Q: The target is the heme-degrading monooxygenase IsdG: MSVVKINAISVPEGAGPELEKRFAARKHAVDQEPGFEGFQLLRPTAGEDRYFVVTTWASEEDFQRWRDGRMPAAHAAEQGGRPAPVATGADLLEFEVVDLG

The starting antibody Fv, with heavy (HC) and light (LC) chains each numbered sequentially, is: VH: QVQLQESGPGLVKPSQTLSLTCSFSGFSINNMSVAPGWIRQPSGKGLEWLAHIAANGEANYNPSLKSRLTISKDTSKNQVSLKITSVTAADTAVYFCAREHYYLDIIESWGQGTLVTVSS VL: DIQMTQSTSSLSASVGDRVTITCRASQSIDSYLNWYQQKPGKAVKLLIYWAKFLQSGVPSRFSGSGSGTDYTLTISSLQQEDFATYFCQQSYSDHRTFGQGTKLEIK

The predicted pose of the binder on its target:
Amino acid sequence: MSVVKINAISVPEGAGPELEKRFAARKHAVDQEPGFEGFQLLRPTAGEDRYFVVTTWASEEDFQRWRDGRMPAAHAAEQGGRPAPVATGADLLEFEVVDLG
Amino acid sequence: QVQLQESGPGLVKPSQTLSLTCSFSGFSINNMSVAPGWIRQPSGKGLEWLAHIAANGEANYNPSLKSRLTISKDTSKNQVSLKITSVTAADTAVYFCAREHYYLDIIESWGQGTLVTVSS
Amino acid sequence: DIQMTQSTSSLSASVGDRVTITCRASQSIDSYLNWYQQKPGKAVKLLIYWAKFLQSGVPSRFSGSGSGTDYTLTISSLQQEDFATYFCQQSYSDHRTFGQGTKLEIK
């Protein structure tokens, strides 16, 4: 089941264009990873004031493998499995994509 | 509330390995926007950035110290650690852990610092 | 290595003065420049990032400017609580580097 991970970013008034310029230089950093399905930067227009960095993955396992895959070998045993996606704070939002047929 | 608390040995003998741990509370380091790291300040001197580690485990190191530095994280304990091998008196400093914002390239929060003295 | 130079190590001023602190990079850093405030006994505080944007909660008397290699931090009307050491820091490279610091002393 595909998952969506969103990082919300607050920027000062007038800083949006600078944020967008900086993301343009890095927007493909993750696109070669197994299970990676997409990257988007969303500009707020109404109802939300923050920018959203959106990554889409084929599964939670693919996301966790990418996130945890560069840890030193001495720490690999400490990773353990991750529970089902749960929001951990206002600036990190986690979703499963529902298959509607 | 976000808090960063360094824990270290206080005193280390020359040639030994210095190990530091930072515990985070009020926020999870298992977050793509967080790249925890370390900065040090020798007495009466400026700040020296040492390393940070991204959520995916990618680390960047101060090149002049890279051969002696290892940064690692333990997401289950919400901790980040730094090791410095083969220490000398030049490694005597206050060590700060830091919360870098991965996407903004800023240090959002700093710990209060812990003094490590290298002395025989 | 990108070297950051703060040519003034100590600066004396009075409450109400306009104060400018300068920072020079050894190469162009495209406004990847942050300013931090350090006071004894306090956690280091981010003031300004991307050369000119104020961090949330920072008083508007602080401002930043500059581009390329030359950057400034300005305090438009110095307050008692602004006595501190100020560091610039580049984030253009993955290896972050700081200036040496400028200590602001109240006359």

A: Every structure and binding effect described here is predicted by computation, not measured.

Q: LC Tyr32 rests against target Arg22, and LC Trp50 against Glu18, Leu19 and Arg22. What does LC p.Tyr32Phe/p.Trp50Met do?

A: It underperforms the starting design in silico. Both new side chains keep the same partners, so the contacts don't explain the drop.

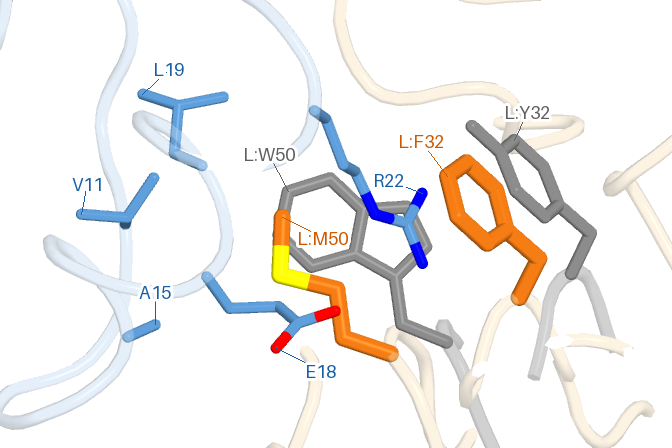
LC p.Tyr32Phe/p.Trp50Met, with old side chains gray, new ones orange, and target residues including Glu18, Leu19 and Arg22 blue. Throughout, dashed lines are the polar contacts of just the one model drawn; the discussion ignores those that don't recur across predictions.

Q: HC Asn56 touches target Trp66 and Arg67, with a backbone hydrogen bond to the latter. How about HC p.Asn56Asp?

A: It is predicted to be harmless, but brings no gain and isn't kept. Aspartate retains only the Trp66 contact, suggesting the link to Arg67 is dispensable.

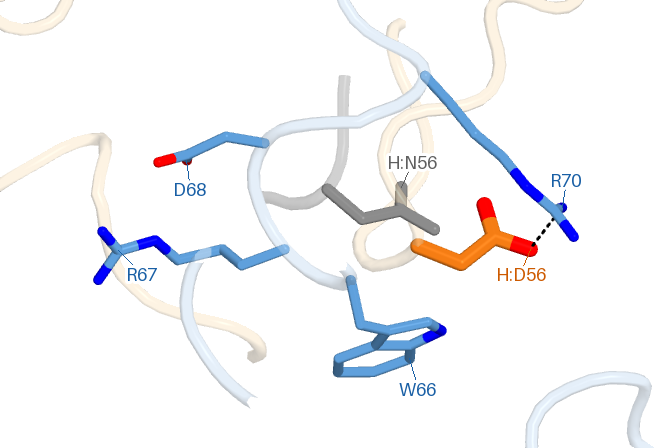
HC p.Asn56Asp beside target Trp66 and Arg67.

Q: And HC p.Arg99Ser, at a position with no stable target contact?

A: The modelled interaction is essentially unchanged, and the starting design stays. Serine doesn't engage the target either.

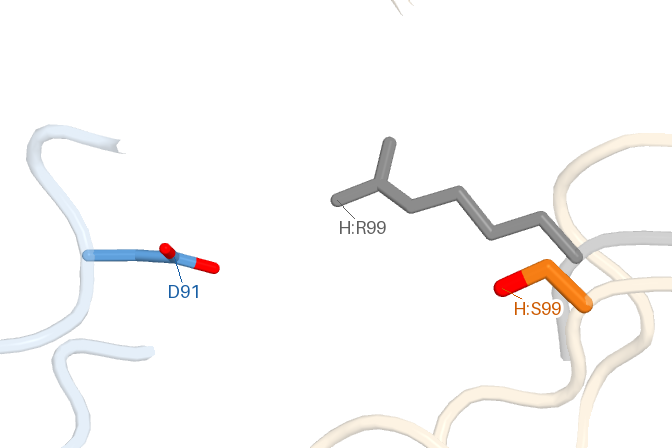
HC p.Arg99Ser with target Asp91.

Q: HC His101 lies against target Ile9, while HC Asp105 grazes Arg26. What follows from HC p.His101Phe/p.Asp105Ser?

A: The variant is predicted to bind much more weakly. Serine hydrogen-bonds to Arg26, but phenylalanine finds no steady partner. The pose shifts and HC Tyr103 leaves target Ile9 and Val53, so lost hydrophobic packing may be the cost.

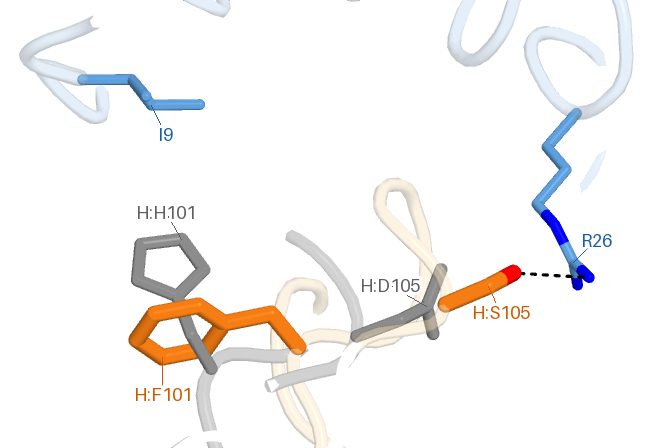
HC p.His101Phe/p.Asp105Ser with target Ile9 and Arg26.

Q: LC Tyr49 and Phe53 both meet target Pro12, and Phe53 also covers Gly14 and Ala15. What about LC p.Tyr49Ser/p.Phe53Lys?

A: The pair is computed to be unfavorable. Serine loses contact, lysine only brushes Gly14, and the binder sits differently. This patch of small residues probably suits flat rings better than polar side chains.

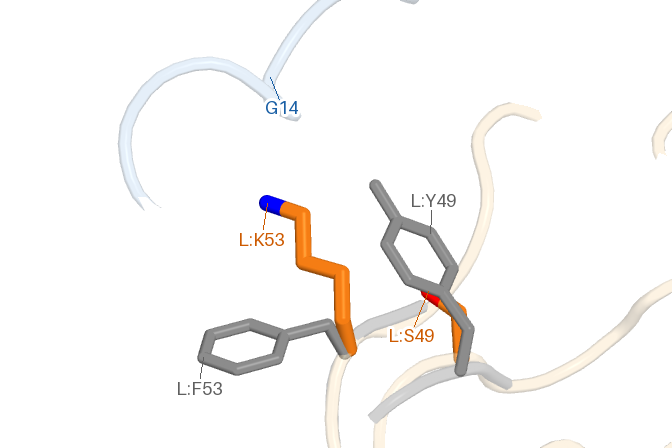
LC p.Tyr49Ser/p.Phe53Lys near target Gly14, with the old binder laid onto the new pose.

Q: How does LC p.Trp50Thr fare, replacing the ring against target Glu18, Leu19 and Arg22?

A: The modelled interaction gets far weaker. Threonine touches Glu18 and hydrogen-bonds to Arg22, but misses Leu19, and the pose shifts. It likely cannot replace the broad surface that tryptophan lays on this helix.

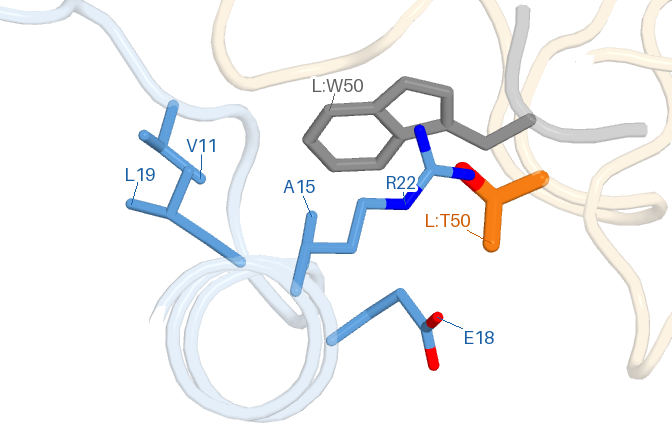
LC p.Trp50Thr with target Glu18, Leu19 and Arg22.

Q: What if only the histidine on target Ile9 changes, as HC p.His101Ile?

A: That is predicted to be harmful. Isoleucine meets target Val86 and Ala87 instead, and in the shifted pose HC Asn31 loses its hydrogen bond to target Asn7. Histidine may help seat the binder by Ile9.

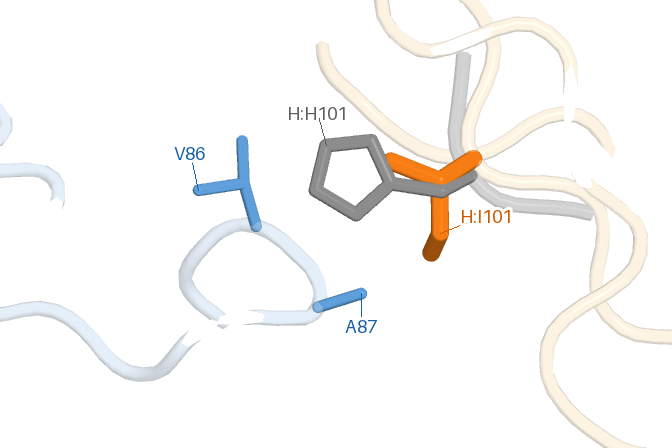
HC p.His101Ile near target Val86 and Ala87, with the old binder laid onto the new pose.

Q: HC Asn30 touches and hydrogen-bonds to target Arg67, and LC Tyr32 lies on Arg22. What comes of HC p.Asn30Leu/LC p.Tyr32Asp?

A: It outperforms the starting design in silico and becomes the running best. Leucine contacts target Arg67 and Pro83, aspartate forms a salt bridge with Arg22, and HC Asn31 gains a hydrogen bond to target Asp91. Nonpolar packing and charge pairing could both contribute, but neither mutation is isolated.

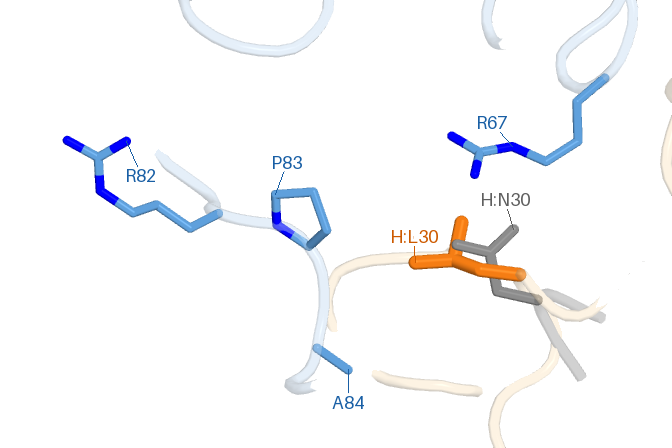
HC p.Asn30Leu with target Arg67 and Pro83.

Q: HC Gly26 skims target Ala87. Does HC p.Gly26Met matter?

A: It is computed to be neutral and isn't adopted. Despite its length, methionine also makes only glancing contact with Ala87.

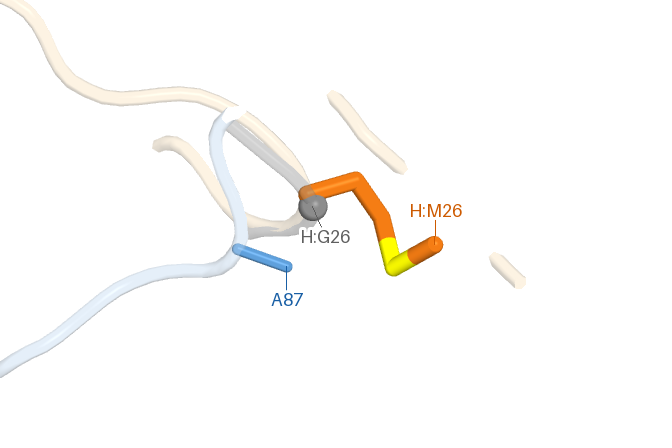
HC p.Gly26Met near target Ala87.

Q: HC Asn31 hydrogen-bonds to target Asn7 and Asp91. What does HC p.Asn31Lys do?

A: Predicted binding is much weaker. Lysine makes a salt bridge with Asp91 but gives up Asn7. A short amide, able to both donate and accept hydrogen bonds, seems to fit better here.

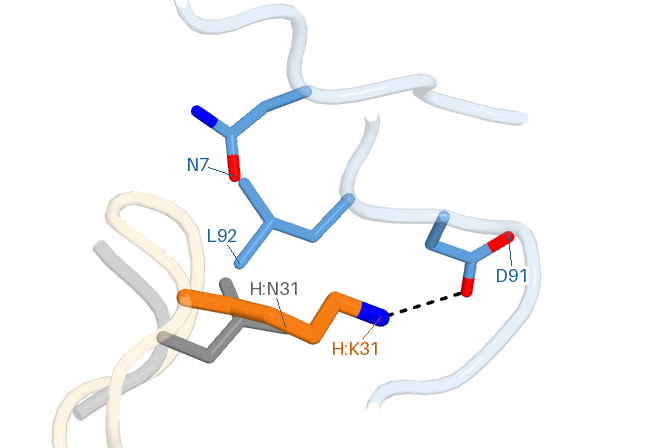
HC p.Asn31Lys with target Asn7 and Asp91.

Q: HC Met32 contacts target Asn7, Phe63 and Trp66. HC Tyr103 sits among Asn7, Ile9, Phe23 and Val53, with a backbone hydrogen bond to Arg26. How does HC p.Met32Asn/p.Tyr103Met compare?

A: It roughly matches the running best in silico and is set aside. Asparagine hydrogen-bonds to Asn7 and still meets both rings. Methionine keeps tyrosine's packing partners, though not the Arg26 bond. The preserved packing may explain the tolerance.

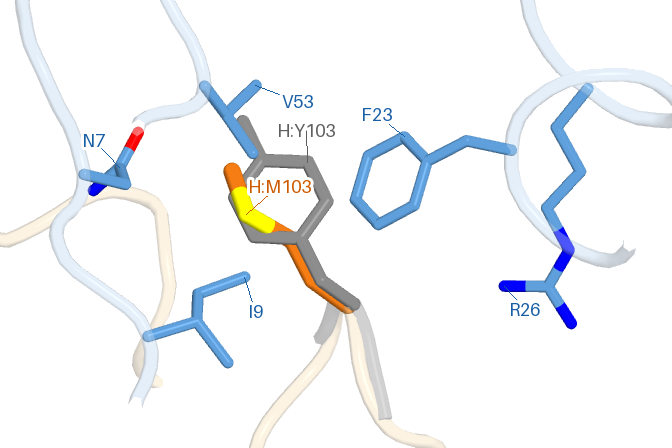
HC p.Tyr103Met with target Asn7, Ile9, Phe23 and Val53.

Q: The backbone of HC Tyr102 bonds to target Arg26, and LC Phe53 now covers Pro12, Gly14, Ala15 and Glu18. What about HC p.Tyr102Lys/LC p.Phe53Trp?

A: The pair is predicted to be harmless, without displacing the running best. Lysine keeps the backbone bond, and tryptophan covers that patch except Glu18, apparently serving much like phenylalanine. Elsewhere, HC Glu58 reaches target Arg70, while LC Asp30 loses its salt bridge to target Lys21.

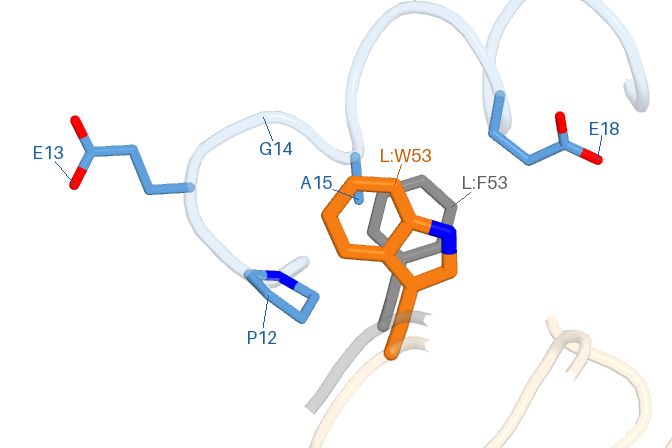
LC p.Phe53Trp with target Pro12, Gly14, Ala15 and Glu18.

Q: LC Ser31 has a backbone hydrogen bond to target Arg22. What happens with HC p.Tyr102Lys/LC p.Ser31Thr?

A: The modelled interaction holds about level, so the running best stays. Threonine hydrogen-bonds to Arg22, lysine only grazes Arg26, and the bridge to target Lys21 disappears again, suggesting it contributes little.

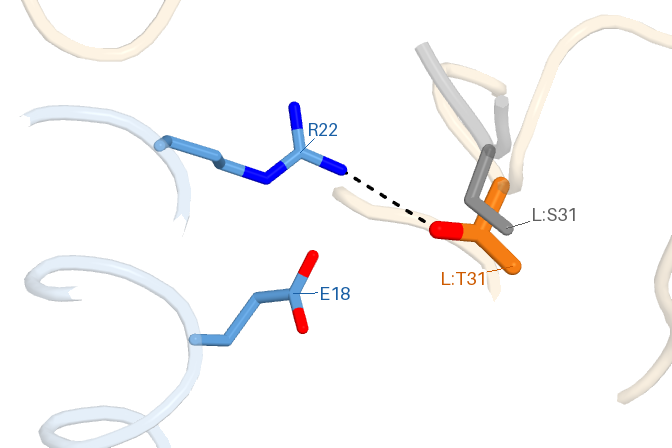
LC p.Ser31Thr with target Glu18 and Arg22.

Q: And HC p.Asn31Tyr, replacing the amide bonded to target Asn7 and Asp91?

A: This mutation underperforms in silico. Tyrosine leans on target Leu92 but makes neither hydrogen bond. As with lysine, losing asparagine's polar fit is the likely cause.

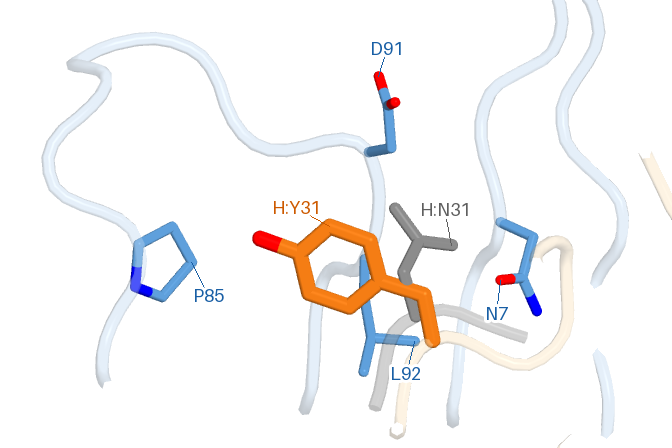
HC p.Asn31Tyr with target Asn7, Asp91 and Leu92.

Q: HC Asn56 touches target Trp66 and Arg67, with backbone bonds to Arg67 and Gly69, while HC Tyr103 meets Asn7, Ile9, Phe23 and Val53. What does HC p.Asn56Arg/p.Tyr103Ile do?

A: It is computed to be strongly unfavorable. Arginine adds a salt bridge to target Glu33 and a hydrogen bond to the Trp66 backbone, but the Gly69 bond goes. Isoleucine misses Asn7 and Val53, and HC Asn31 loses both hydrogen bonds. A branched side chain may reach less deeply than tyrosine or methionine, though either mutation could be responsible.

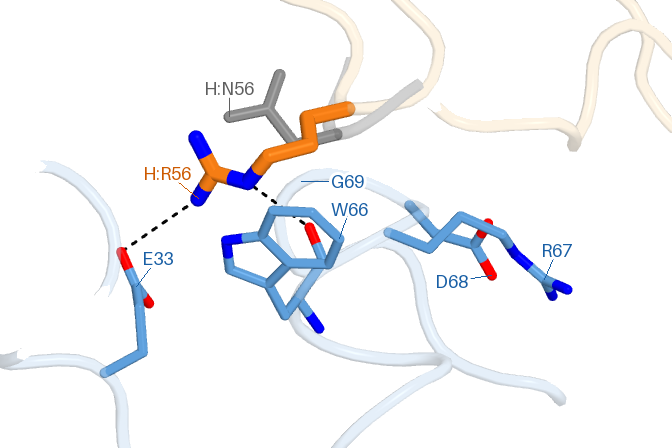
HC p.Asn56Arg with target Glu33, Trp66 and Arg67.

Q: HC Gly57 scarcely reaches target Arg67. How does HC p.Gly57Tyr fare?

A: The variant is predicted to bind more tightly and becomes the running best. Tyrosine lies against target Asp68, Arg70 and Met71, plausibly burying surface that glycine leaves open.

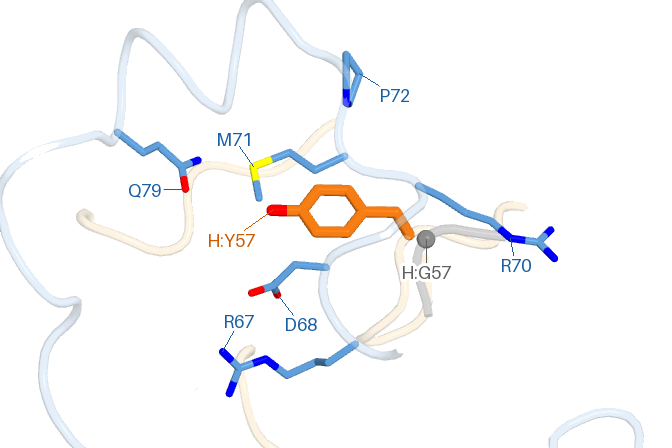
HC p.Gly57Tyr with target Asp68, Arg70 and Met71.

Q: HC Ser28 brushes target Ala87, and HC Leu104 rests on Ile9. What about HC p.Ser28Leu/p.Leu104Asp?

A: The modelled interaction gets much weaker. The new leucine meets target Pro85, but aspartate leaves Ile9 and only skims Leu19 and Arg26. HC Asn31 also loses its bond to target Asn7. Placing a charge in a hydrophobic patch is a plausible cause, though this pair cannot establish it.

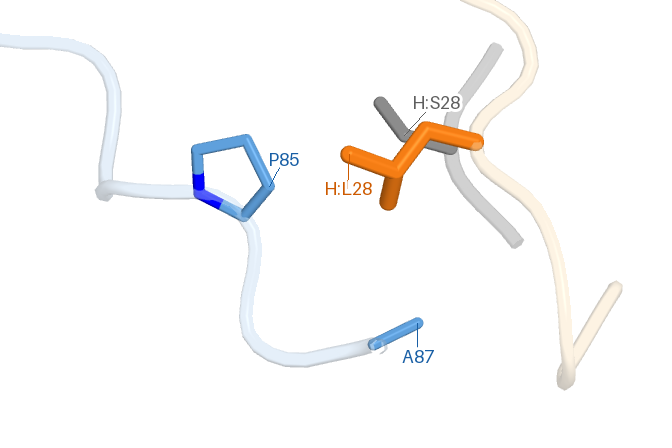
HC p.Ser28Leu with target Pro85 and Ala87.

Q: HC Ser33 lightly touches target Asn7 and Asp91, as HC Ala55 does Arg67. What comes of HC p.Ser33Ala/p.Ala55Val?

A: The pair is predicted to be helpful and is carried forward. Alanine only grazes Asn7, while valine settles against target Trp66 and Arg67. HC Met32 loses contact with Asn7, and HC Asn56 with Arg67. Valine's added nonpolar surface may outweigh those losses, but alanine could also contribute.

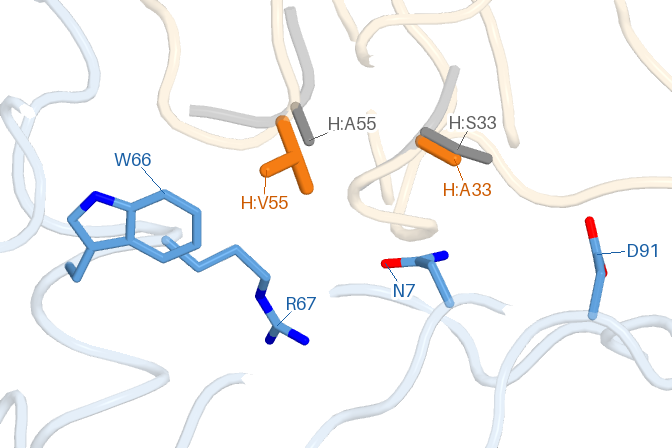
HC p.Ser33Ala/p.Ala55Val with target Asn7, Trp66, Arg67 and Asp91.

Q: Which design is best overall?

A: The one combining HC p.Asn30Leu/p.Ser33Ala/p.Ala55Val/p.Gly57Tyr with LC p.Tyr32Asp, which is predicted to bind far more tightly than the start. Its sequence is: VH: QVQLQESGPGLVKPSQTLSLTCSFSGFSILNMAVAPGWIRQPSGKGLEWLAHIAVNYEANYNPSLKSRLTISKDTSKNQVSLKITSVTAADTAVYFCAREHYYLDIIESWGQGTLVTVSS VL: DIQMTQSTSSLSASVGDRVTITCRASQSIDSDLNWYQQKPGKAVKLLIYWAKFLQSGVPSRFSGSGSGTDYTLTISSLQQEDFATYFCQQSYSDHRTFGQGTKLEIK

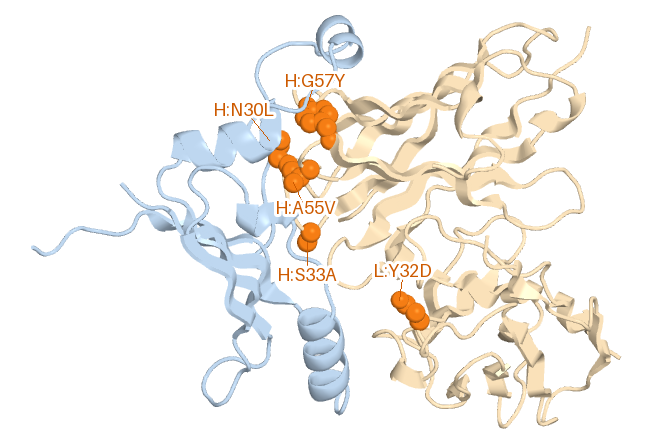
The final complex, with the target pale blue, the binder pale orange, and side chains that differ from the start as orange spheres.

Q: What does this target want from a binder?

A: Around target Asn7, Ile9, Phe23 and Val53, the predictions favor a small amide at HC 31, histidine at HC 101, a long or aromatic side chain at HC 103, and probably a nonpolar one at HC 104.

Along the target stretch from Pro12 to Arg22, they favor aromatic rings at LC 49, 50 and 53, with the clearest case for Trp50. An acid at LC 32 appears to suit Arg22.

From target Trp66 to Met71, they favor added packing: tyrosine at HC 57 and, judging from paired mutations, leucine at HC 30 and valine at HC 55. The final model also places HC framework residues, including Ser72, Asp74 and Thr75, against target His75, Glu78 and Gln79, though no variant tests them.

The predictions argue against shrinking LC Trp50, breaking the hydrogen bond from HC Asn31 to target Asn7, or giving up packing on target Ile9. A new salt bridge is no guarantee of a computed gain when those contacts are lost.